The target is a LexA repressor DNA-binding domain-containing protein from Microbacteriaceae.

Target sequence: MPLFTELTADETAPVWARRAVRFIHRHTRERGQPPTFREVFAELAAHDPDAAERQEAWSSASVRYLTMVHWRRRGWIRFRREPRTLRSGPAAGELFTLGPTRYTPTRKSRA

Starting nanobody, numbered sequentially along the chain: QVQLVESGGGLVQAGGSLRLSCAASGFTSSIIEMNWFRRAPGKEREFVAAIRWRSGSTFYTDSVQGRFTISRDHAKNTVSLQMNSLRPEDTAVYYCAAEDSRSVNEFSYWGQGTRVTVSA

In silico complex, binder last:
Amino acid sequence: MPLFTELTADETAPVWARRAVRFIHRHTRERGQPPTFREVFAELAAHDPDAAERQEAWSSASVRYLTMVHWRRRGWIRFRREPRTLRSGPAAGELFTLGPTRYTPTRKSRA
Amino acid sequence: QVQLVESGGGLVQAGGSLRLSCAASGFTSSIIEMNWFRRAPGKEREFVAAIRWRSGSTFYTDSVQGRFTISRDHAKNTVSLQMNSLRPEDTAVYYCAAEDSRSVNEFSYWGQGTRVTVSA
């Protein structure tokens, strides 16, 4: 699967965006400022079992930029034009309450 | 370090075609991706198309998919954008941009732009 498709498709994007939001919070806490887009993508690539096969896509500025714009449109992140302005977005909470394998400890039939 | 010069812009009627070209010179061996962006009057610069320099893999914004084709010529150090089925909404200044392997910023090198006007 092409990386950009995986980062933006309804079925797969939430897993990646959740990891990104967790990293944004952790990096901000530990370093006193948010990560850059490159720093987020480096973290994500480290968790991709296929990273070697799709290294060109992971290093693409276009893939990084368009992925971040897509996630902002979904409400999962927000940022301004200036560097190090990444924050979780108003809909980021849904990343932590959706998906049966992630954090659905109580709800019903999908666990 | 890397210099980018666009050409090929002009005035064309809707439904027409134009081919933009971007010549890269200077220290070009570090280039890993070449791109086209555009800025419409009163709007922010937006991504149009990208090509990975070595593999030739391409990527397009949705609004140009199927109408525009980005290509590269290693011998001439150029990237081109074939624009077909042009619409008035494609009216913009088109910029060539490059990312190299040493850059901290998303796109370190930019051309001065070439104007494309699509009349109704």

All structures and changes in binding described here are predictions, not measurements.

## Step 1: E33D, F59M, S103N

Is the E33D/F59M/S103N variant predicted to bind worse than the starting design, our first incumbent?

Result: Yes, worse. In the incumbent, Glu33 hydrogen-bonds to target Ser60 and Ser62, Phe59 rests against target Phe4 and Leu66, and the Ser103 backbone bonds to target Arg38. The variant cannot be placed reliably, and no single mutation can be blamed.

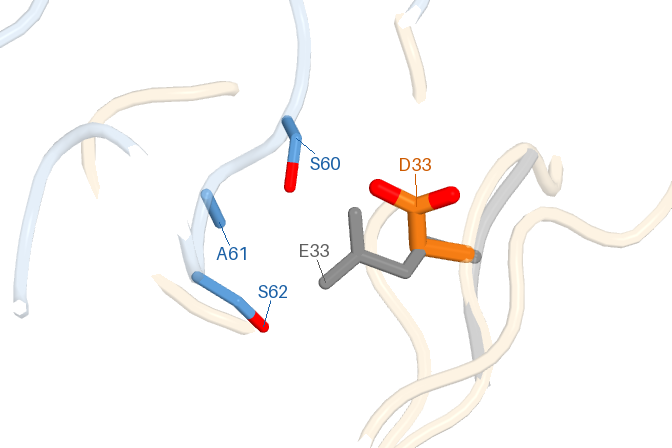
E33D on the earlier pose, with the old side chain gray, the new one orange, and target Ser60, Ala61 and Ser62 blue. These views use one predicted model apiece and draw its polar contacts as dashes; the text counts only contacts that most of the models share.

## Step 2: E99M

Should E99M be considered a predicted downgrade from the incumbent?

Result: Yes, a downgrade. Glu99, in the binder's CDR3 loop, forms salt bridges with target Arg38 and Arg64. Neutral methionine cannot pair with these charges, which probably explains why no convincing complex emerges.

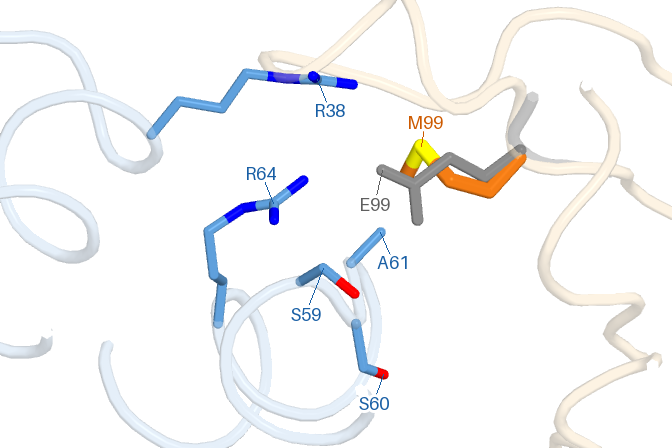
E99M on the earlier pose, near target Arg38, Ala61 and Arg64.

## Step 3: R52Y

Might R52Y be expected to bind the target more poorly?

Result: No; predicted binding is similar, so the incumbent stays. Arg52, in CDR2, lies against target Glu56 and Ser60 and hydrogen-bonds to Ser59. Tyrosine keeps only the Glu56 contact, suggesting that a positive charge is dispensable here.

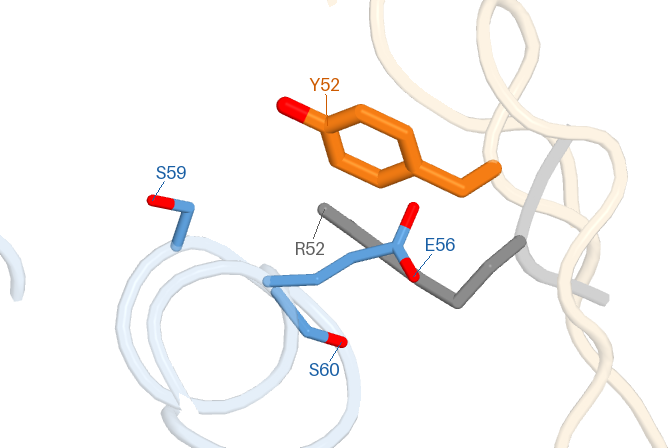
R52Y beside target Glu56, Ser59 and Ser60.

## Step 4: R54K

Is R54K predicted to be the better binder?

Result: No, comparable, and it is not kept. Neither side chain at this CDR2 position steadily touches the target. Contacts appear elsewhere, including binder Val104 against target Pro83, without evident benefit.

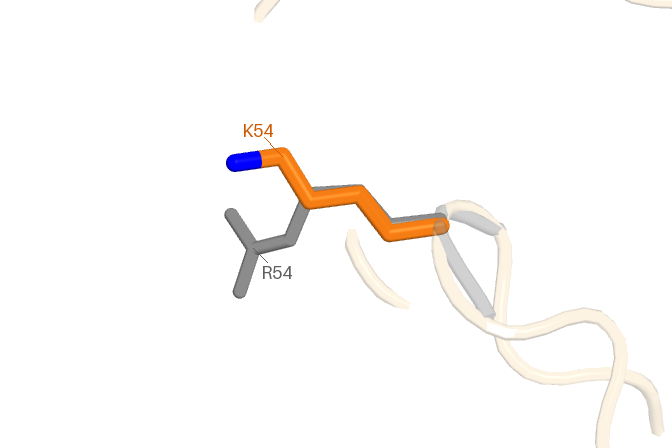
R54K, with the old binder on the new pose and no target residue close enough to draw.

## Step 5: E106S

Is E106S computed to bind worse than the incumbent?

Result: Yes, worse. Glu106, in CDR3, leans on target Phe37 and forms a salt bridge with target Arg64. Serine is probably too short to reach either, though the variant's placement is uncertain.

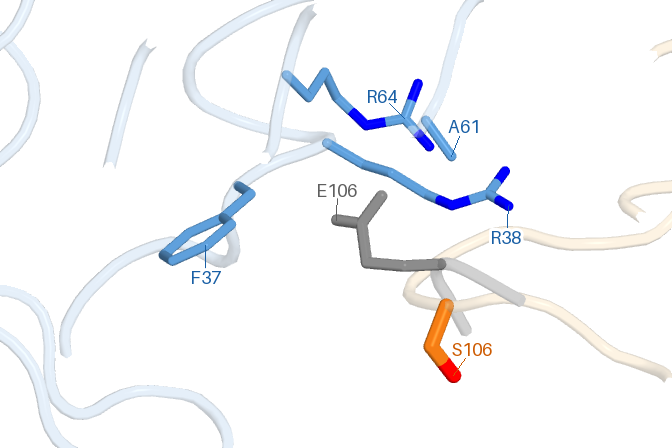
E106S on the earlier pose, near target Phe37 and Arg64.

## Step 6: E106Q

Does E106Q count as a downgrade in predicted binding?

Result: No, essentially a lateral move, and Glu106 stays. Glutamine gives up the salt bridge but still meets target Phe37, adding contact with Tyr65 and a hydrogen bond to the Ala61 backbone. A polar side chain of the same length can apparently make up for the lost charge.

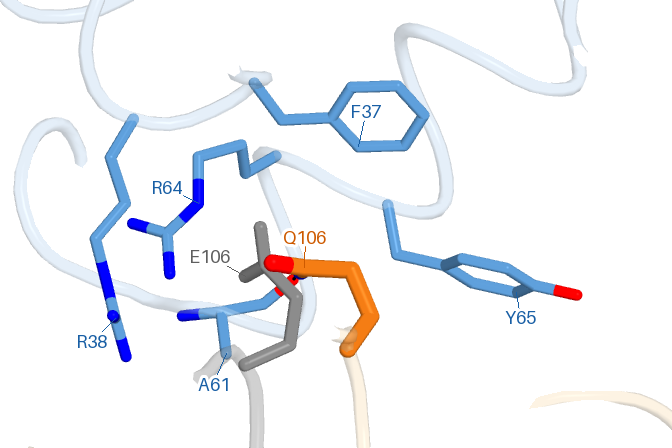
E106Q among target Phe37, Ala61, Arg64 and Tyr65.

## Step 7: E106Y

Might E106Y be expected to bind more poorly?

Result: Yes, poorer binding is expected. No dependable structure shows where the tyrosine goes. It lacks the charge to pair with target Arg64, and its ring may fit badly where glutamate and glutamine sit comfortably.

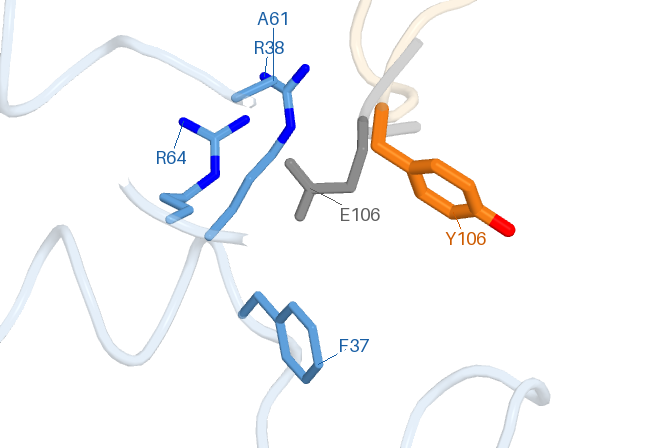
E106Y on the earlier pose, near target Phe37 and Arg64.

## Step 8: F59Y, N105Y, E106Y

Is F59Y/N105Y/E106Y predicted to be the better binder?

Result: No, predicted worse. Binder Phe59 gains a hydroxyl beside target Phe4 and Leu66, while Asn105, which only grazes target Arg38, becomes aromatic. The binding geometry is unresolved. E106Y was unfavorable alone, so this says little about the other mutations.

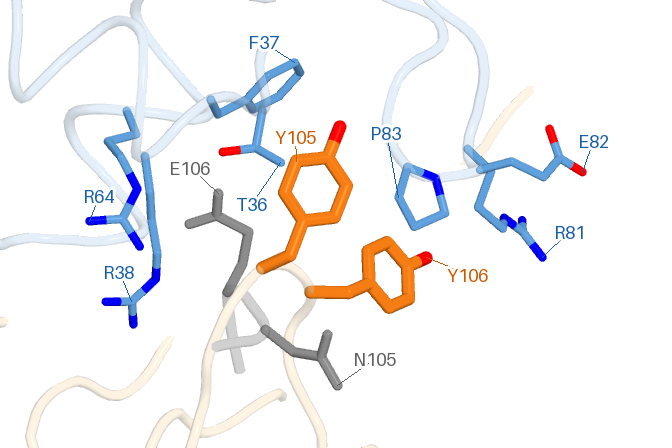
E106Y and N105Y near target Phe37, Arg38, Arg64 and Pro83.

## Step 9: E106A

Is E106A modelled as a worse binder than the incumbent?

Result: Yes, worse. Alanine offers neither the salt bridge to target Arg64 nor glutamine's alternative hydrogen bond, and the variant finds no clear placement. As with serine, lack of reach is a plausible cause.

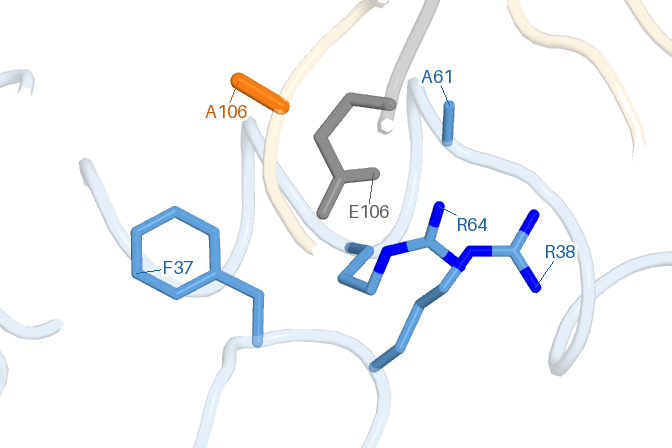
E106A with target Phe37, Arg38, Ala61 and Arg64.

## Step 10: R52K

Should R52K be considered a predicted downgrade?

Result: No, about level, and Arg52 stays. Lysine hydrogen-bonds to the side chain and backbone of target Ser59 but loses arginine's packing against Glu56 and Ser60. Together with R52Y, this suggests that holding either Glu56 or Ser59 is enough.

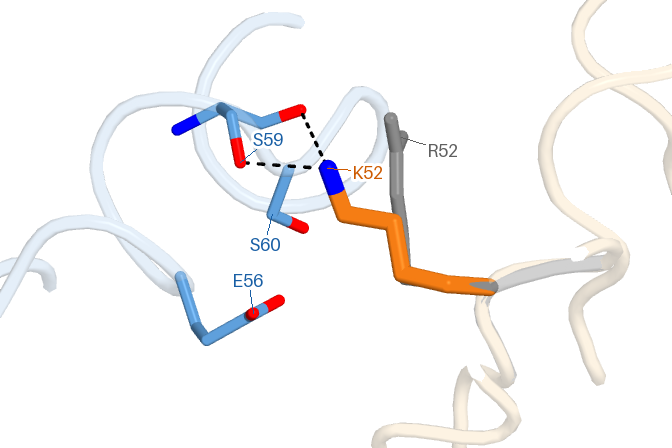
R52K near target Glu56, Ser59 and Ser60, with the old binder on the new pose.

## Step 11: F107S

Might F107S be expected to weaken binding?

Result: Yes, weaker binding is expected. Phe107, in CDR3, covers target Ala61. Small, polar serine probably forfeits that hydrophobic contact, although no trustworthy structure of the variant confirms this.

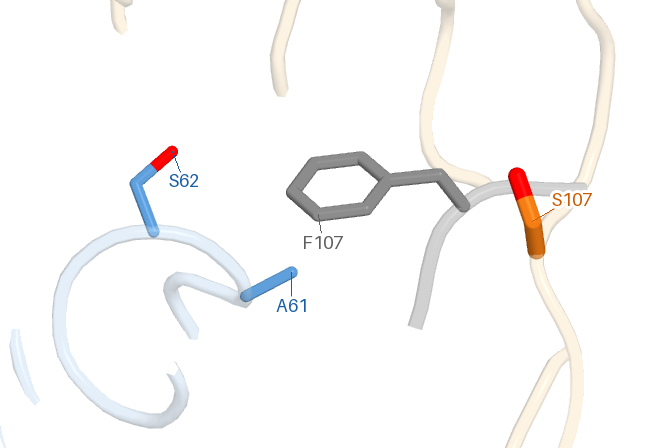
F107S on the earlier pose, beside target Ala61 and Ser62.

## Step 12: S103W

Is S103W predicted to be the better binder?

Result: No, predicted worse. Binder Ser103 holds target Arg38 through its backbone, which tryptophan could also do in principle. With the variant's position uncertain, the contacts leave the loss unexplained; the bulky ring may distort CDR3.

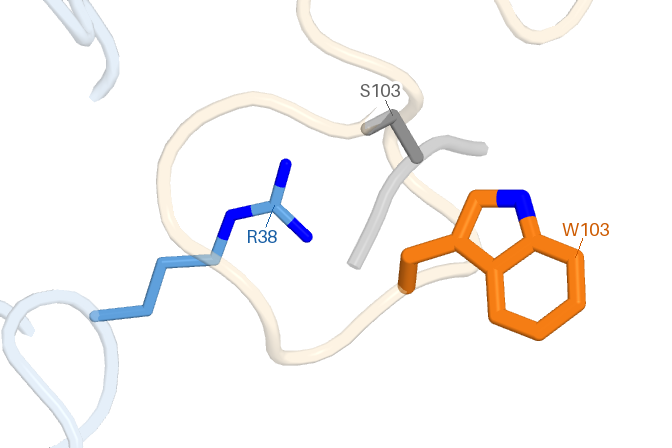
S103W beside target Arg38.

## Step 13: N105Y

Is N105Y alone predicted to bind worse than the incumbent?

Result: No, better, and it becomes the incumbent. Where Asn105 only brushed target Arg38, tyrosine settles against target Pro83, as does neighboring binder Val104. Aromatic rings pack well on proline, which may explain the gain.

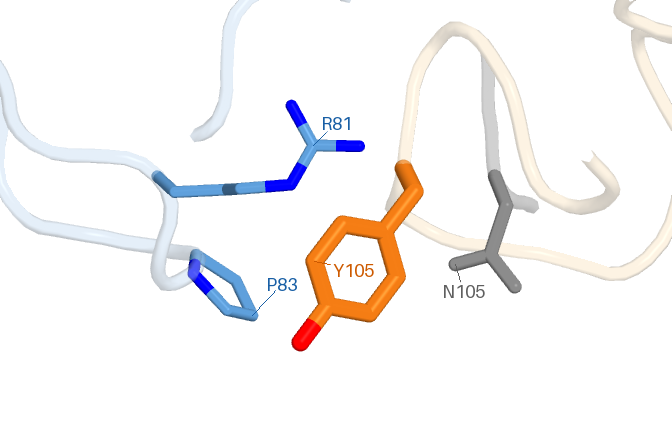
N105Y near target Arg81 and Pro83.

## Step 14: Y105V

Is Y105V a predicted downgrade from the new incumbent?

Result: No, an upgrade, and it is carried forward. Valine scarcely reaches target Pro83, while binder Glu33 gains a hydrogen bond to the backbone of target Ala61. The local contacts do not explain the improvement, but the ring is evidently unnecessary.

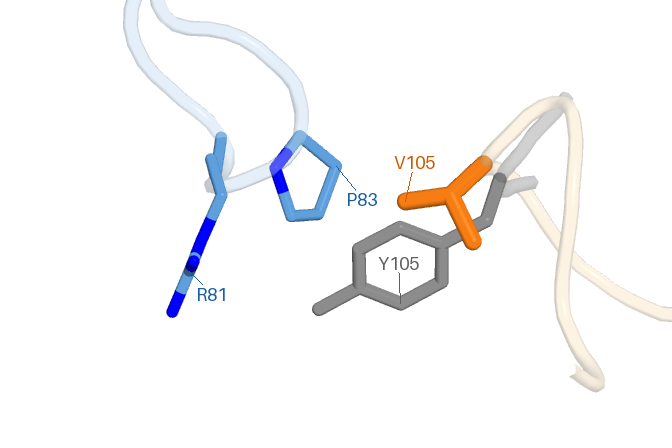
Y105V near target Arg81 and Pro83.

## Step 15: V104L, V105N, S108A

Might V104L/V105N/S108A be expected to bind more poorly?

Result: No; it is expected to bind better and becomes the incumbent. Leu104 keeps valine's contact with target Pro83 and extends to Thr36. The restored Asn105 only skims target Arg81 and Pro83, and binder position 108 makes no lasting contact before or after. Leucine's longer reach is a plausible cause, but no variant isolates it.

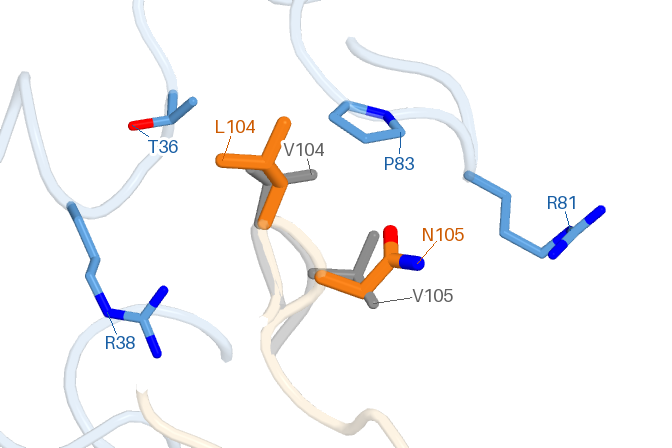
V104L and V105N with target Thr36, Arg38, Arg81 and Pro83.

## Step 16: R52S, L104R, N105R

Is R52S/L104R/N105R predicted to be the better binder?

Result: No, predicted far worse. No credible complex is found. Serine may lose Arg52's hold on target Glu56 and Ser59, while the new arginines bring positive charge toward target Arg38 and Arg81. These effects cannot be separated.

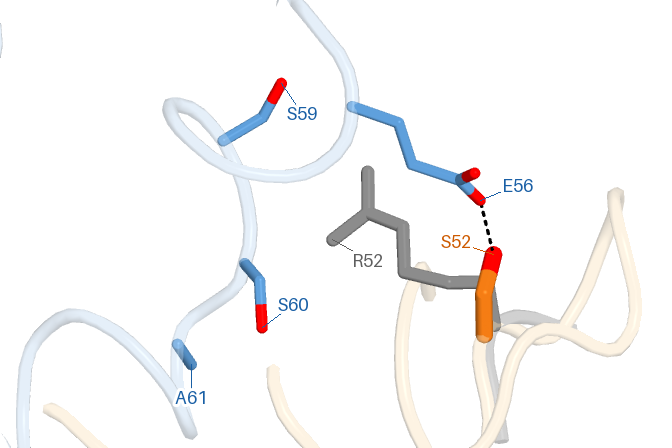
R52S near target Glu56, Ser59 and Ser60.

## Step 17: R52Q

Is R52Q computed to bind worse than the incumbent?

Result: Yes, worse. Glutamine loses the packing against target Glu56 and the hydrogen bonds to Ser59, and merely grazes Ser60. Tyrosine and lysine each kept one of those partners in the starting design, perhaps explaining why they were tolerated.

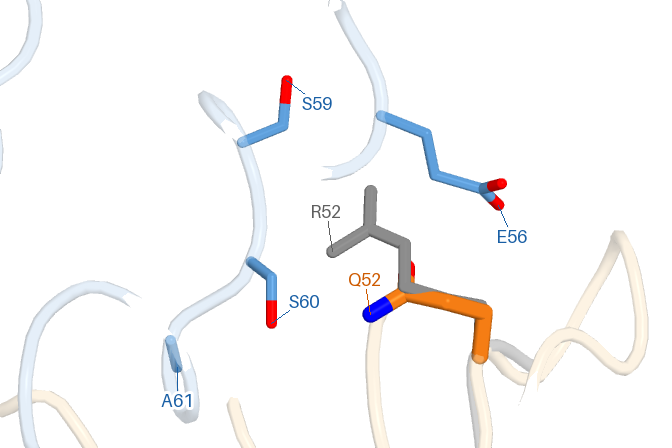
R52Q near target Glu56, Ser59 and Ser60.

## Step 18: E106R

Should E106R be considered a predicted downgrade?

Result: Yes, a large one. Binder Glu106 sits against target Phe37 and Ala61 and pairs with Arg64. Arginine probably turns that attraction into repulsion while adding bulk, and the variant has no reliable placement.

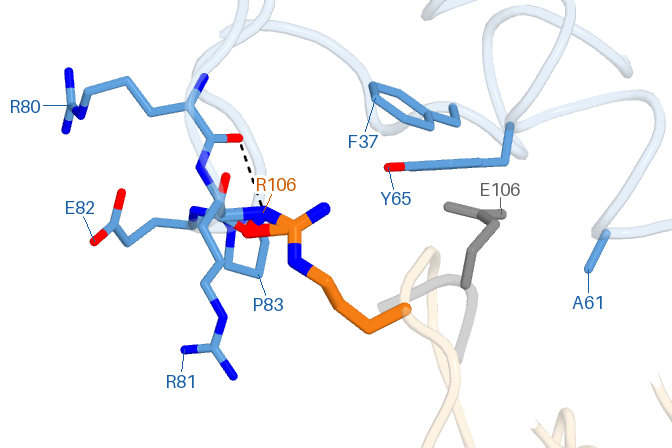
E106R with target Phe37, Ala61, Tyr65 and Arg81.

## What the target wants

The best design comes from step 15 and is predicted to bind far better than the start, with moderate confidence in its modelled interface. Because position 105 returns to asparagine, its only net mutations are V104L and S108A.

Final sequence: QVQLVESGGGLVQAGGSLRLSCAASGFTSSIIEMNWFRRAPGKEREFVAAIRWRSGSTFYTDSVQGRFTISRDHAKNTVSLQMNSLRPEDTAVYYCAAEDSRSLNEFAYWGQGTRVTVSA

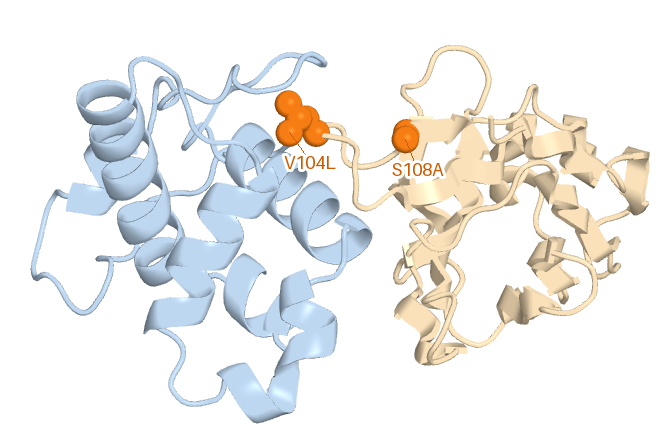
The final complex, with the target pale blue, the binder pale orange, and the V104L and S108A side chains as orange spheres.

The predictions favor an acidic CDR3 facing target Arg38 and Arg64: glutamate at binder position 99, and glutamate or the similarly sized glutamine at 106. They also favor nonpolar packing nearby, with binder Phe107 against target Ala61 and Tyr65, and Leu104, introduced together with Ala108, against target Thr36 and Pro83. Binder position 105 accepts asparagine, tyrosine or valine.

At binder position 52, they favor a side chain that engages target Glu56 or Ser59, as arginine, lysine and tyrosine do. Binder Glu33 and Asn35 hydrogen-bond to target Ser62, and binder Phe47 and Phe59 cover target Leu66, though none of these is tested alone.

The changes to avoid, by these predictions, are methionine at 99, serine at 107, tryptophan at 103, glutamine at 52, and small or aromatic residues at 106. Least favored are the variants that add arginine to CDR3, opposite an already positive target surface.